Scientist: The target is an unannotated protein from a freshwater metagenome, possibly a single domain of it: MTMLPKTPTEEFEAELNRVLTRLRSMSIEKLSSVDQVFKELSTALLQCSASLGDQAPVALPDIQPRAYVDVITVLAQDLKNAAIDETQLVAGTSALAVARRALP

The starting nanobody, numbered sequentially along its chain, is: QVQLVESGGGSVQAGGSLRLSCAASGVSGRIFGSGWFRQAPGKQREFVAAINDIDDITYYADSVKGRFTITRDNAKNTMYLQMDSLKPEDTAVYYCNAYILNEGGLFKRYWGQGTQVTVSS

The two are predicted to dock like this:
């Protein structure tokens, strides 16, 4: 019996939940140590949300560690709302997986 | 300087097979997600297959499940689409695409130029 394959949205949500759970468990002190992980993930989610065609670079302002969970939550919701093809979600899921593996 | 180059398109009779390749050059970082789309004349571009380049999880459109297989070779930064049991309705231009993070934090989506697949009855 083969398992039913998950949809790209379901895989994205599962990976998002893993990352957010890990971040929520961290003290502010620990969150400060993962700023590069946060910057790479947030940039990837923003870029995956862009429509097809020409994309302008997007720079996030400096984000304090206490806001990392909220920012990732908003960016992930924006990607789910904006995605018009499956590869956007697949790439977002990959970015979440990289972040999950890089978190302590 | 990232380029995606498709190859392997051509003409085949129904029931036949083709293998498409998508080679990425200019990659200084990591590929995050890649896949194939196709567009038949007068129709919208449609999703065919994708692969999560981190975990190798694959996704397929219902119309190609069981007939097409997406794979990748990380050493060559190359993705493949094996297309078996081809049907005339698979006739289209096939486009590869990938999200790539390059050094300096530049994360962008890139597209190939497309390769024609023609399936005759």

Colleague: All structures and binding outcomes here come from computed models of the complex, not from measurements.

Scientist: The first step makes N97I and F107Y in the binder's CDR3. What happens?

Colleague: Predicted binding is far weaker. In the starting design, our reference, N97 grazes target T87, while F107 rests on target helix residues A44, Q47 and C48. The variant has no reliable docked position, so I can't separate the effect of losing an amide from that of adding a hydroxyl.

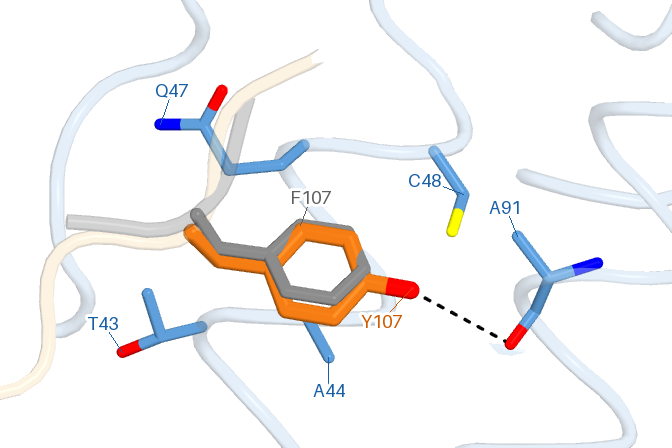
F107Y, with the old side chain gray, the new one orange, and target T43, A44, Q47, C48 and A91 blue. Each close-up shows one of several predicted models, with close polar atoms joined by dashes; a bond that most other predictions lack is treated as absent in the text.

Scientist: What about R30T and S34G in CDR1, with Y99I in CDR3?

Colleague: That design is much less likely to bind, by the model, which cannot settle on a placement. R30 and S34 only brush target V98 and T87, respectively, whereas Y99 lies against target C48, T87, Q88 and A91. Glycine could loosen the backbone and isoleucine alter the packing, but neither is tested alone.

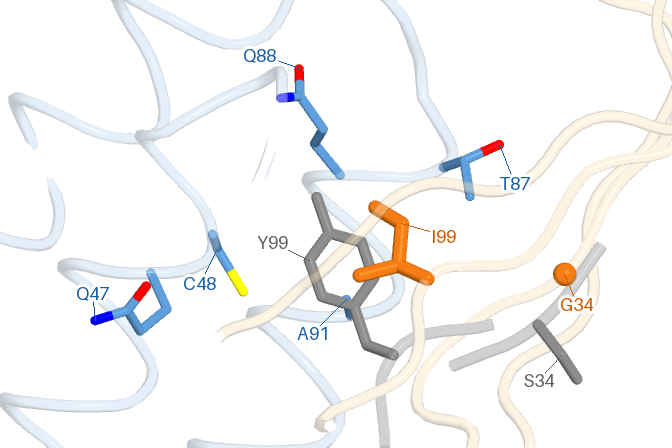
Y99I and S34G, with target Q47, C48, T87, Q88 and A91.

Scientist: And S34R with F107D?

Colleague: The pair is expected to reduce affinity sharply, and no dependable complex emerges. Aspartate puts a charge where a ring covered target A44, Q47 and C48, and burying charge is costly. Arginine may also be too bulky beside target T87.

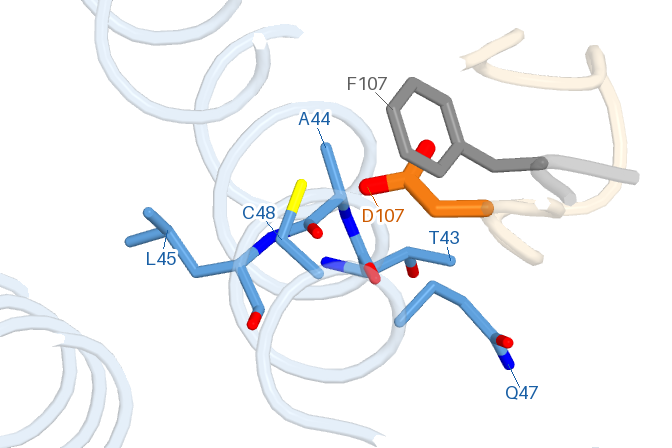
F107D overlaid on the reference pose, with target T43, A44, L45, Q47 and C48.

Scientist: What does L106I do by itself in CDR3?

Colleague: Predicted binding is essentially unchanged. Neither side chain touches the target consistently, which probably explains why moving the branch point matters little here. The starting design remains the reference.

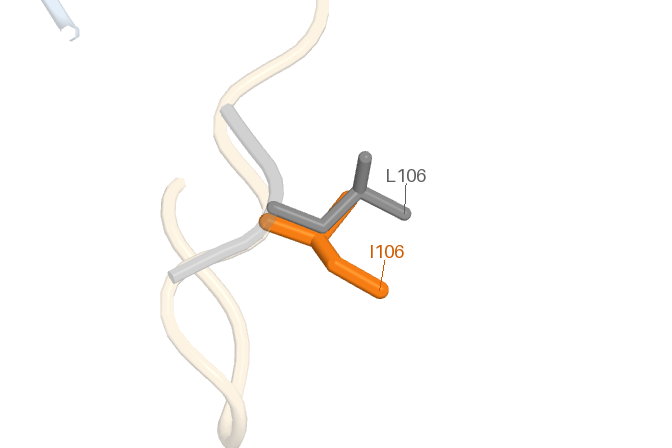
L106I, with no target residue near enough to draw.

Scientist: Next are I51V in CDR2, and L101F and F107M in CDR3.

Colleague: Expected affinity stays about level, so none is kept. V51 skims target V90 as isoleucine did, and F101 just reaches target Q47. M107 preserves the packing on target A44, Q47 and C48, adding a backbone hydrogen bond to Q47, which suggests that this position can do without a ring. Elsewhere, binder F32 trades target V98 for A91, binder I54 gains target A97, and binder D55 approaches the similarly negative target E15. These shifts may cancel out.

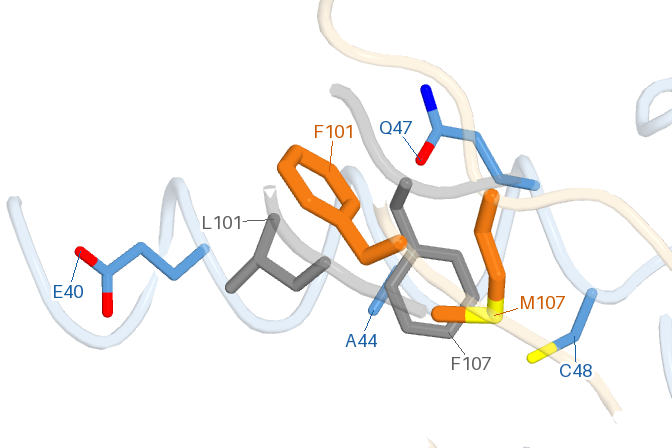
F107M and L101F, with target E40, A44, Q47 and C48.

Scientist: How does F32Y in CDR1 fare with F107Y and R109K in CDR3?

Colleague: Predicted binding is reduced. Y32 retains the contacts with target S94, A95 and V98 and adds A91. Y107 keeps its packing and gains a backbone hydrogen bond to target Q47. K109 preserves the salt bridge to target D85 but loses arginine's contact with target L52. That loss might contribute, though the contacts don't clearly explain the decline.

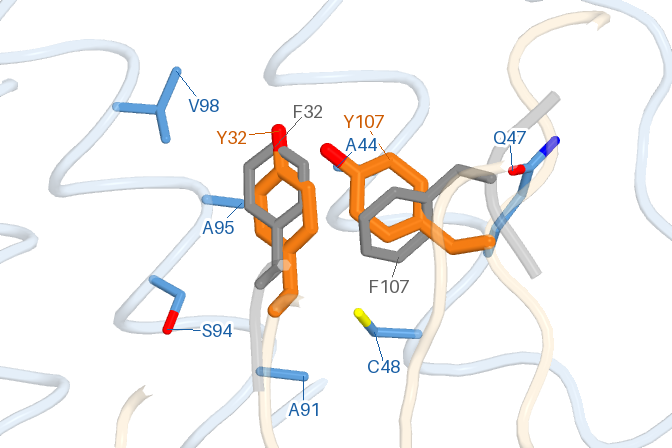
F32Y and F107Y, with target A44, Q47, C48, A91, S94, A95 and V98.

Scientist: What follows from Y59D in CDR2 together with Y99N?

Colleague: Much weaker predicted binding, with no trustworthy pose. Y59 spreads over target T7, P8, E11 and V90, and Y99 covers the patch around target A91. Small polar residues would probably leave both surfaces poorly covered, and aspartate could repel target E11.

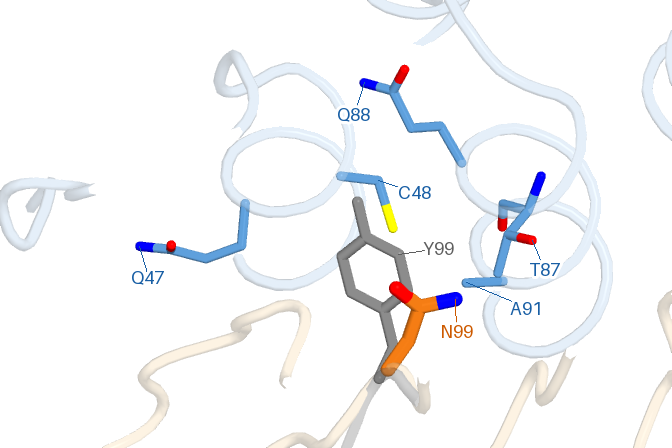
Y99N overlaid on the reference pose, with target Q47, C48, T87, Q88 and A91.

Scientist: And the single substitution D55L in CDR2?

Colleague: It is expected to enhance affinity, and this design becomes the reference. D55 formed a salt bridge with target R101; leucine instead sits against A97 on the same helix. Binder N52 also gains packing on target V90. Exposed salt bridges compete with water and often contribute little, so a nonpolar contact may be worth more here.

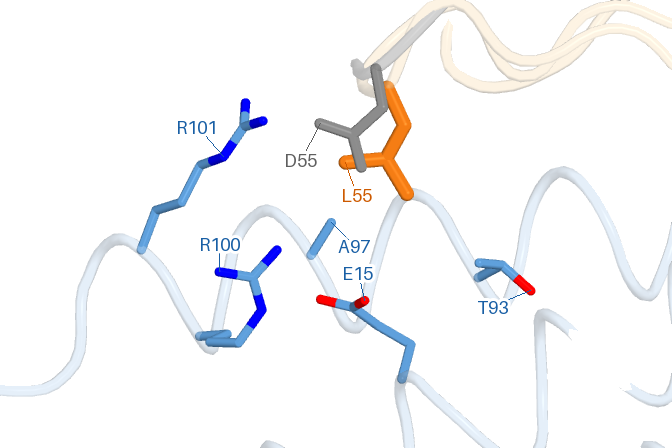
D55L, with target E15, T93, A97, R100 and R101.

Scientist: With L55 in place, what do Y59G and R109K do?

Colleague: By the model, the nanobody becomes far less likely to bind, and its placement is uncertain. Glycine removes the ring lying on target P8, E11 and V90. Since lysine maintained the bridge to target D85 earlier, I suspect the missing ring, although this step doesn't isolate it.

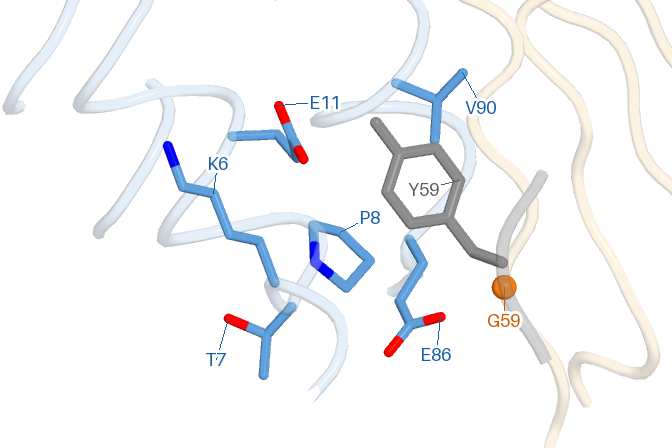
Y59G, with target K6, T7, P8, E11, E86 and V90.

Scientist: What about pairing Y99I with F107Y?

Colleague: Predicted binding is stronger, and both join the reference. I99 keeps target T87, Q88 and A91 while exchanging C48 for L52. Y107 now packs against target A44 and Q47, with a backbone hydrogen bond to Q47. Binder N97 also hydrogen-bonds to target T87, and binder F32 reaches target A91, suggesting a closer overall fit. Both substitutions appeared in losing combinations, so their effect may depend on what accompanies them.

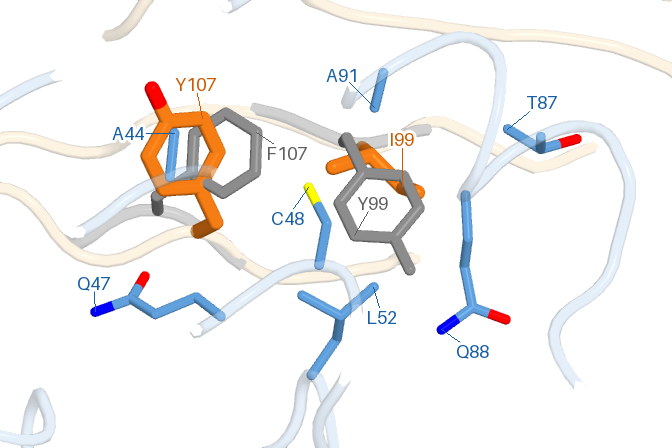
Y99I and F107Y, with target A44, Q47, C48, L52, T87, Q88 and A91.

Scientist: The next step combines the reversal I99Y with R109L.

Colleague: Predicted binding is greatly reduced. Y99 regains target C48, hydrogen-bonding to its backbone, but gives up target L52. In the reference, R109 bridges to target D85 and both packs and hydrogen-bonds with target L52 and Q88. Leucine merely grazes D85. Losing that polar network is the likelier cause, though the reversal may contribute.

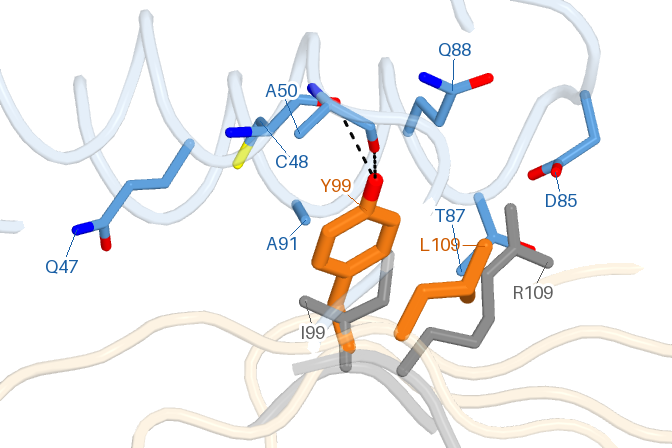
I99Y and R109L, with target Q47, C48, A50, D85, T87, Q88 and A91.

Scientist: How about S34G with I54L in CDR2?

Colleague: They are expected to reduce affinity substantially, leaving no convincing binding mode. I54 leans on target S94 and V98, and its backbone hydrogen-bonds to target R101. Leucine may fit that helix differently. However, both designs carrying S34G dock poorly, so glycine near target T87 is also suspect.

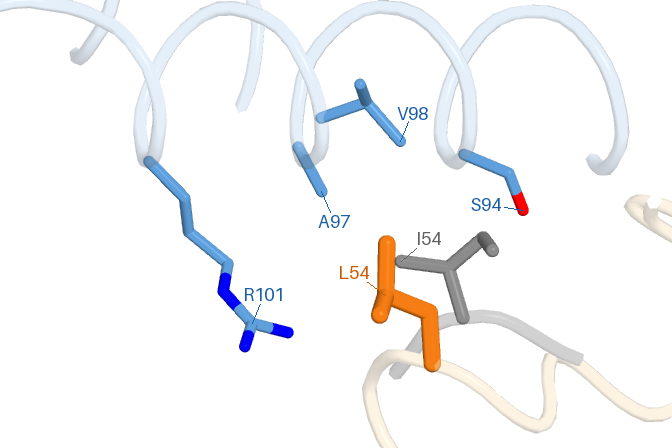
I54L, with target S94, A97, V98 and R101.

Scientist: And N52Y in CDR2, alongside N97G and L106F?

Colleague: Predicted binding is far weaker, with no well-defined complex. Binder N52 and N97 hydrogen-bond to target S94 and T87, respectively. Tyrosine may crowd the former site, while glycine removes the amide at the latter. L106 only skims target Q47 and P57, and phenylalanine's effect there is unclear.

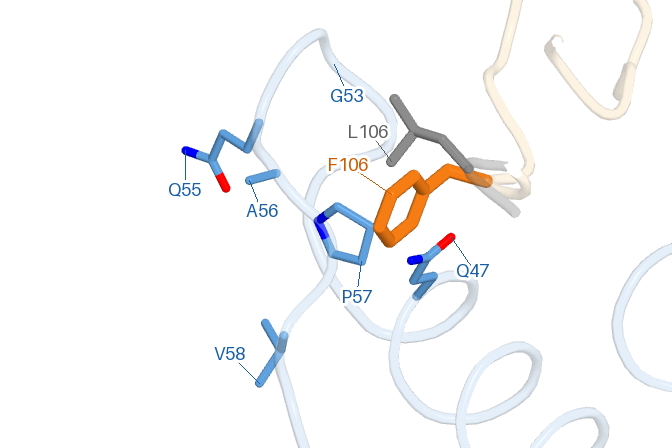
L106F overlaid on the reference pose, with target Q47, G53, Q55, A56, P57 and V58.

Scientist: What comes of D53E in CDR2 with L106I and R109K?

Colleague: Predicted binding is improved, and all three carry forward. E53 loses aspartate's faint contact with target S94, while I106 settles against target P57, a suitable nonpolar partner. K109 retains the salt bridge to target D85, the hydrogen bond to Q88 and the packing on L52 and Q88, but loses the backbone bond to L52. The proline contact may help, yet L106I was neutral earlier, and no substitution can take sole credit.

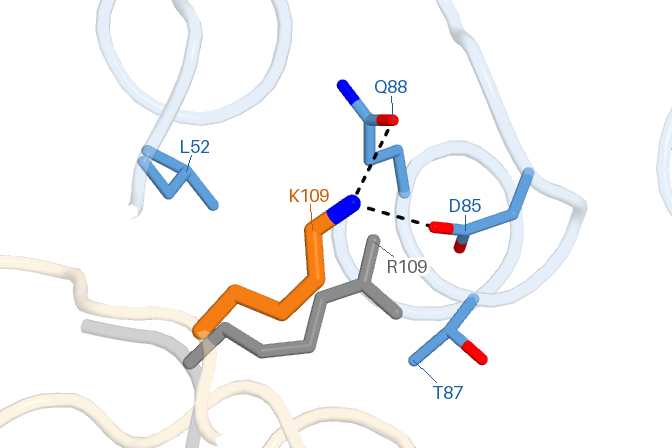
R109K, with target L52, D85, T87 and Q88.

Scientist: What does K108V do in CDR3?

Colleague: The design is about as likely to bind, by the model, so the reference stands. Both side chains hardly reach target L52, suggesting that this charge adds little to the interface.

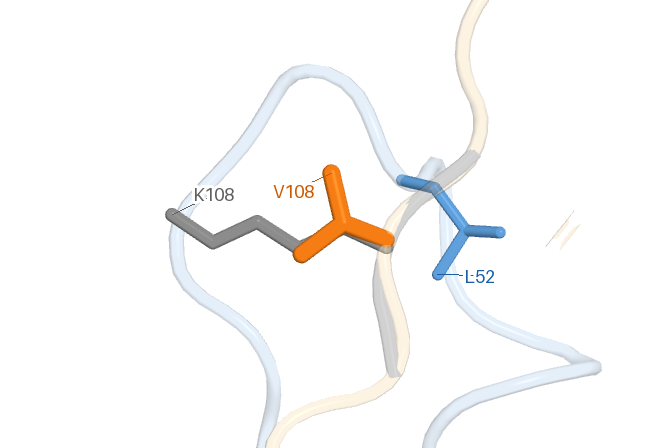
K108V, with target L52.

Scientist: And R30K with Y107F?

Colleague: Predicted binding holds steady, and neither is adopted. K30 loses a marginal contact with target V98. F107 keeps the packing on target A44 and Q47, along with the hydrogen bond to Q47. That bond uses the binder's backbone, so tyrosine's hydroxyl appears dispensable.

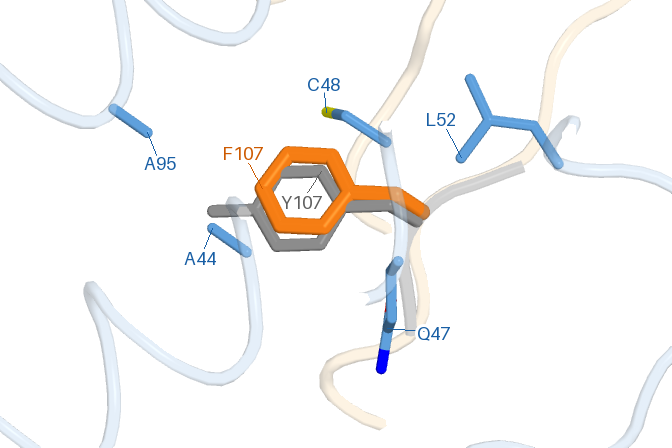
Y107F, with target A44, Q47, C48, L52 and A95.

Scientist: What about G35H in CDR1, I57L in CDR2 and K109H?

Colleague: Together they are expected to reduce affinity steeply, and the model finds no secure placement. Histidine is shorter than lysine and mostly uncharged, so it probably cannot sustain the bridge to target D85. H35 could also crowd target T87. I57 only brushes target E11, giving little clue to leucine's role.

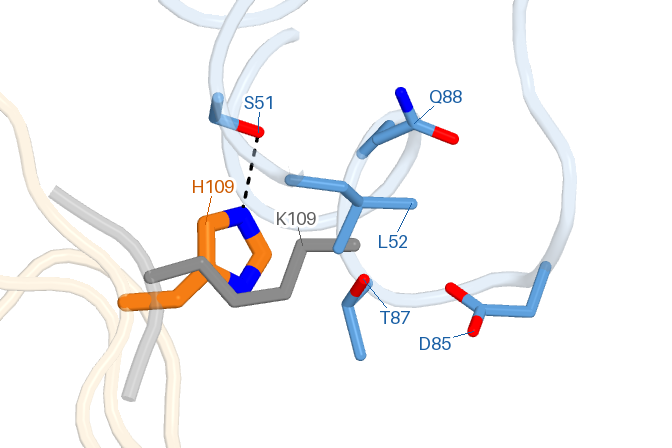
K109H, with target S51, L52, D85, T87 and Q88.

Scientist: Which design is best overall?

Colleague: The one carrying D53E, D55L, Y99I, L106I, F107Y and R109K, whose predicted binding is far stronger than the starting design's: QVQLVESGGGSVQAGGSLRLSCAASGVSGRIFGSGWFRQAPGKQREFVAAINEILDITYYADSVKGRFTITRDNAKNTMYLQMDSLKPEDTAVYYCNAIILNEGGIYKKYWGQGTQVTVSS

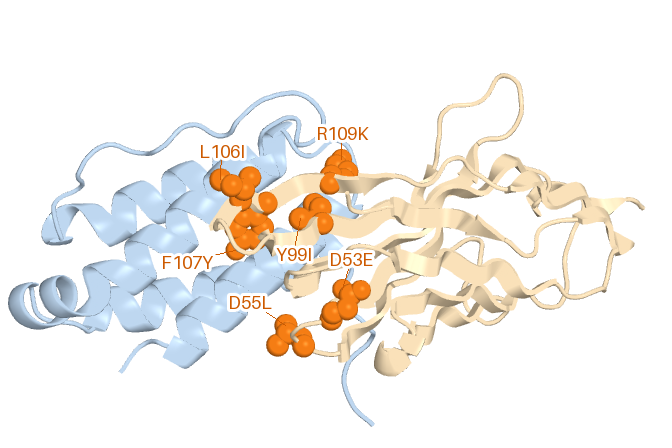
The final complex, with the target pale blue, the binder pale orange and side chains that differ from the start as orange spheres.

Scientist: So what does this target want from a binder?

Colleague: The predictions favor nonpolar coverage of its helices: binder F32 over target A91 through V98, I54 on S94, L55 on A97, and I99 around T87, Q88 and A91. Only leucine at 55 shows its benefit in isolation. Binder position 107 suits a large, mostly nonpolar side chain against target A44 and Q47. Around these, binder Y59 covers target P8 and V90, I106 meets target P57, and framework F37 and F47 rest on target D85 and E86.

The favored polar contacts are binder N52 and N97 bonding to target S94 and T87, and lysine or arginine at binder position 109 facing target D85. The predictions argue against losing that charge or those amides, shrinking Y59, placing small polar residues at binder positions 99 or 107, and altering binder S34 or G35, though all these warnings come from combined substitutions.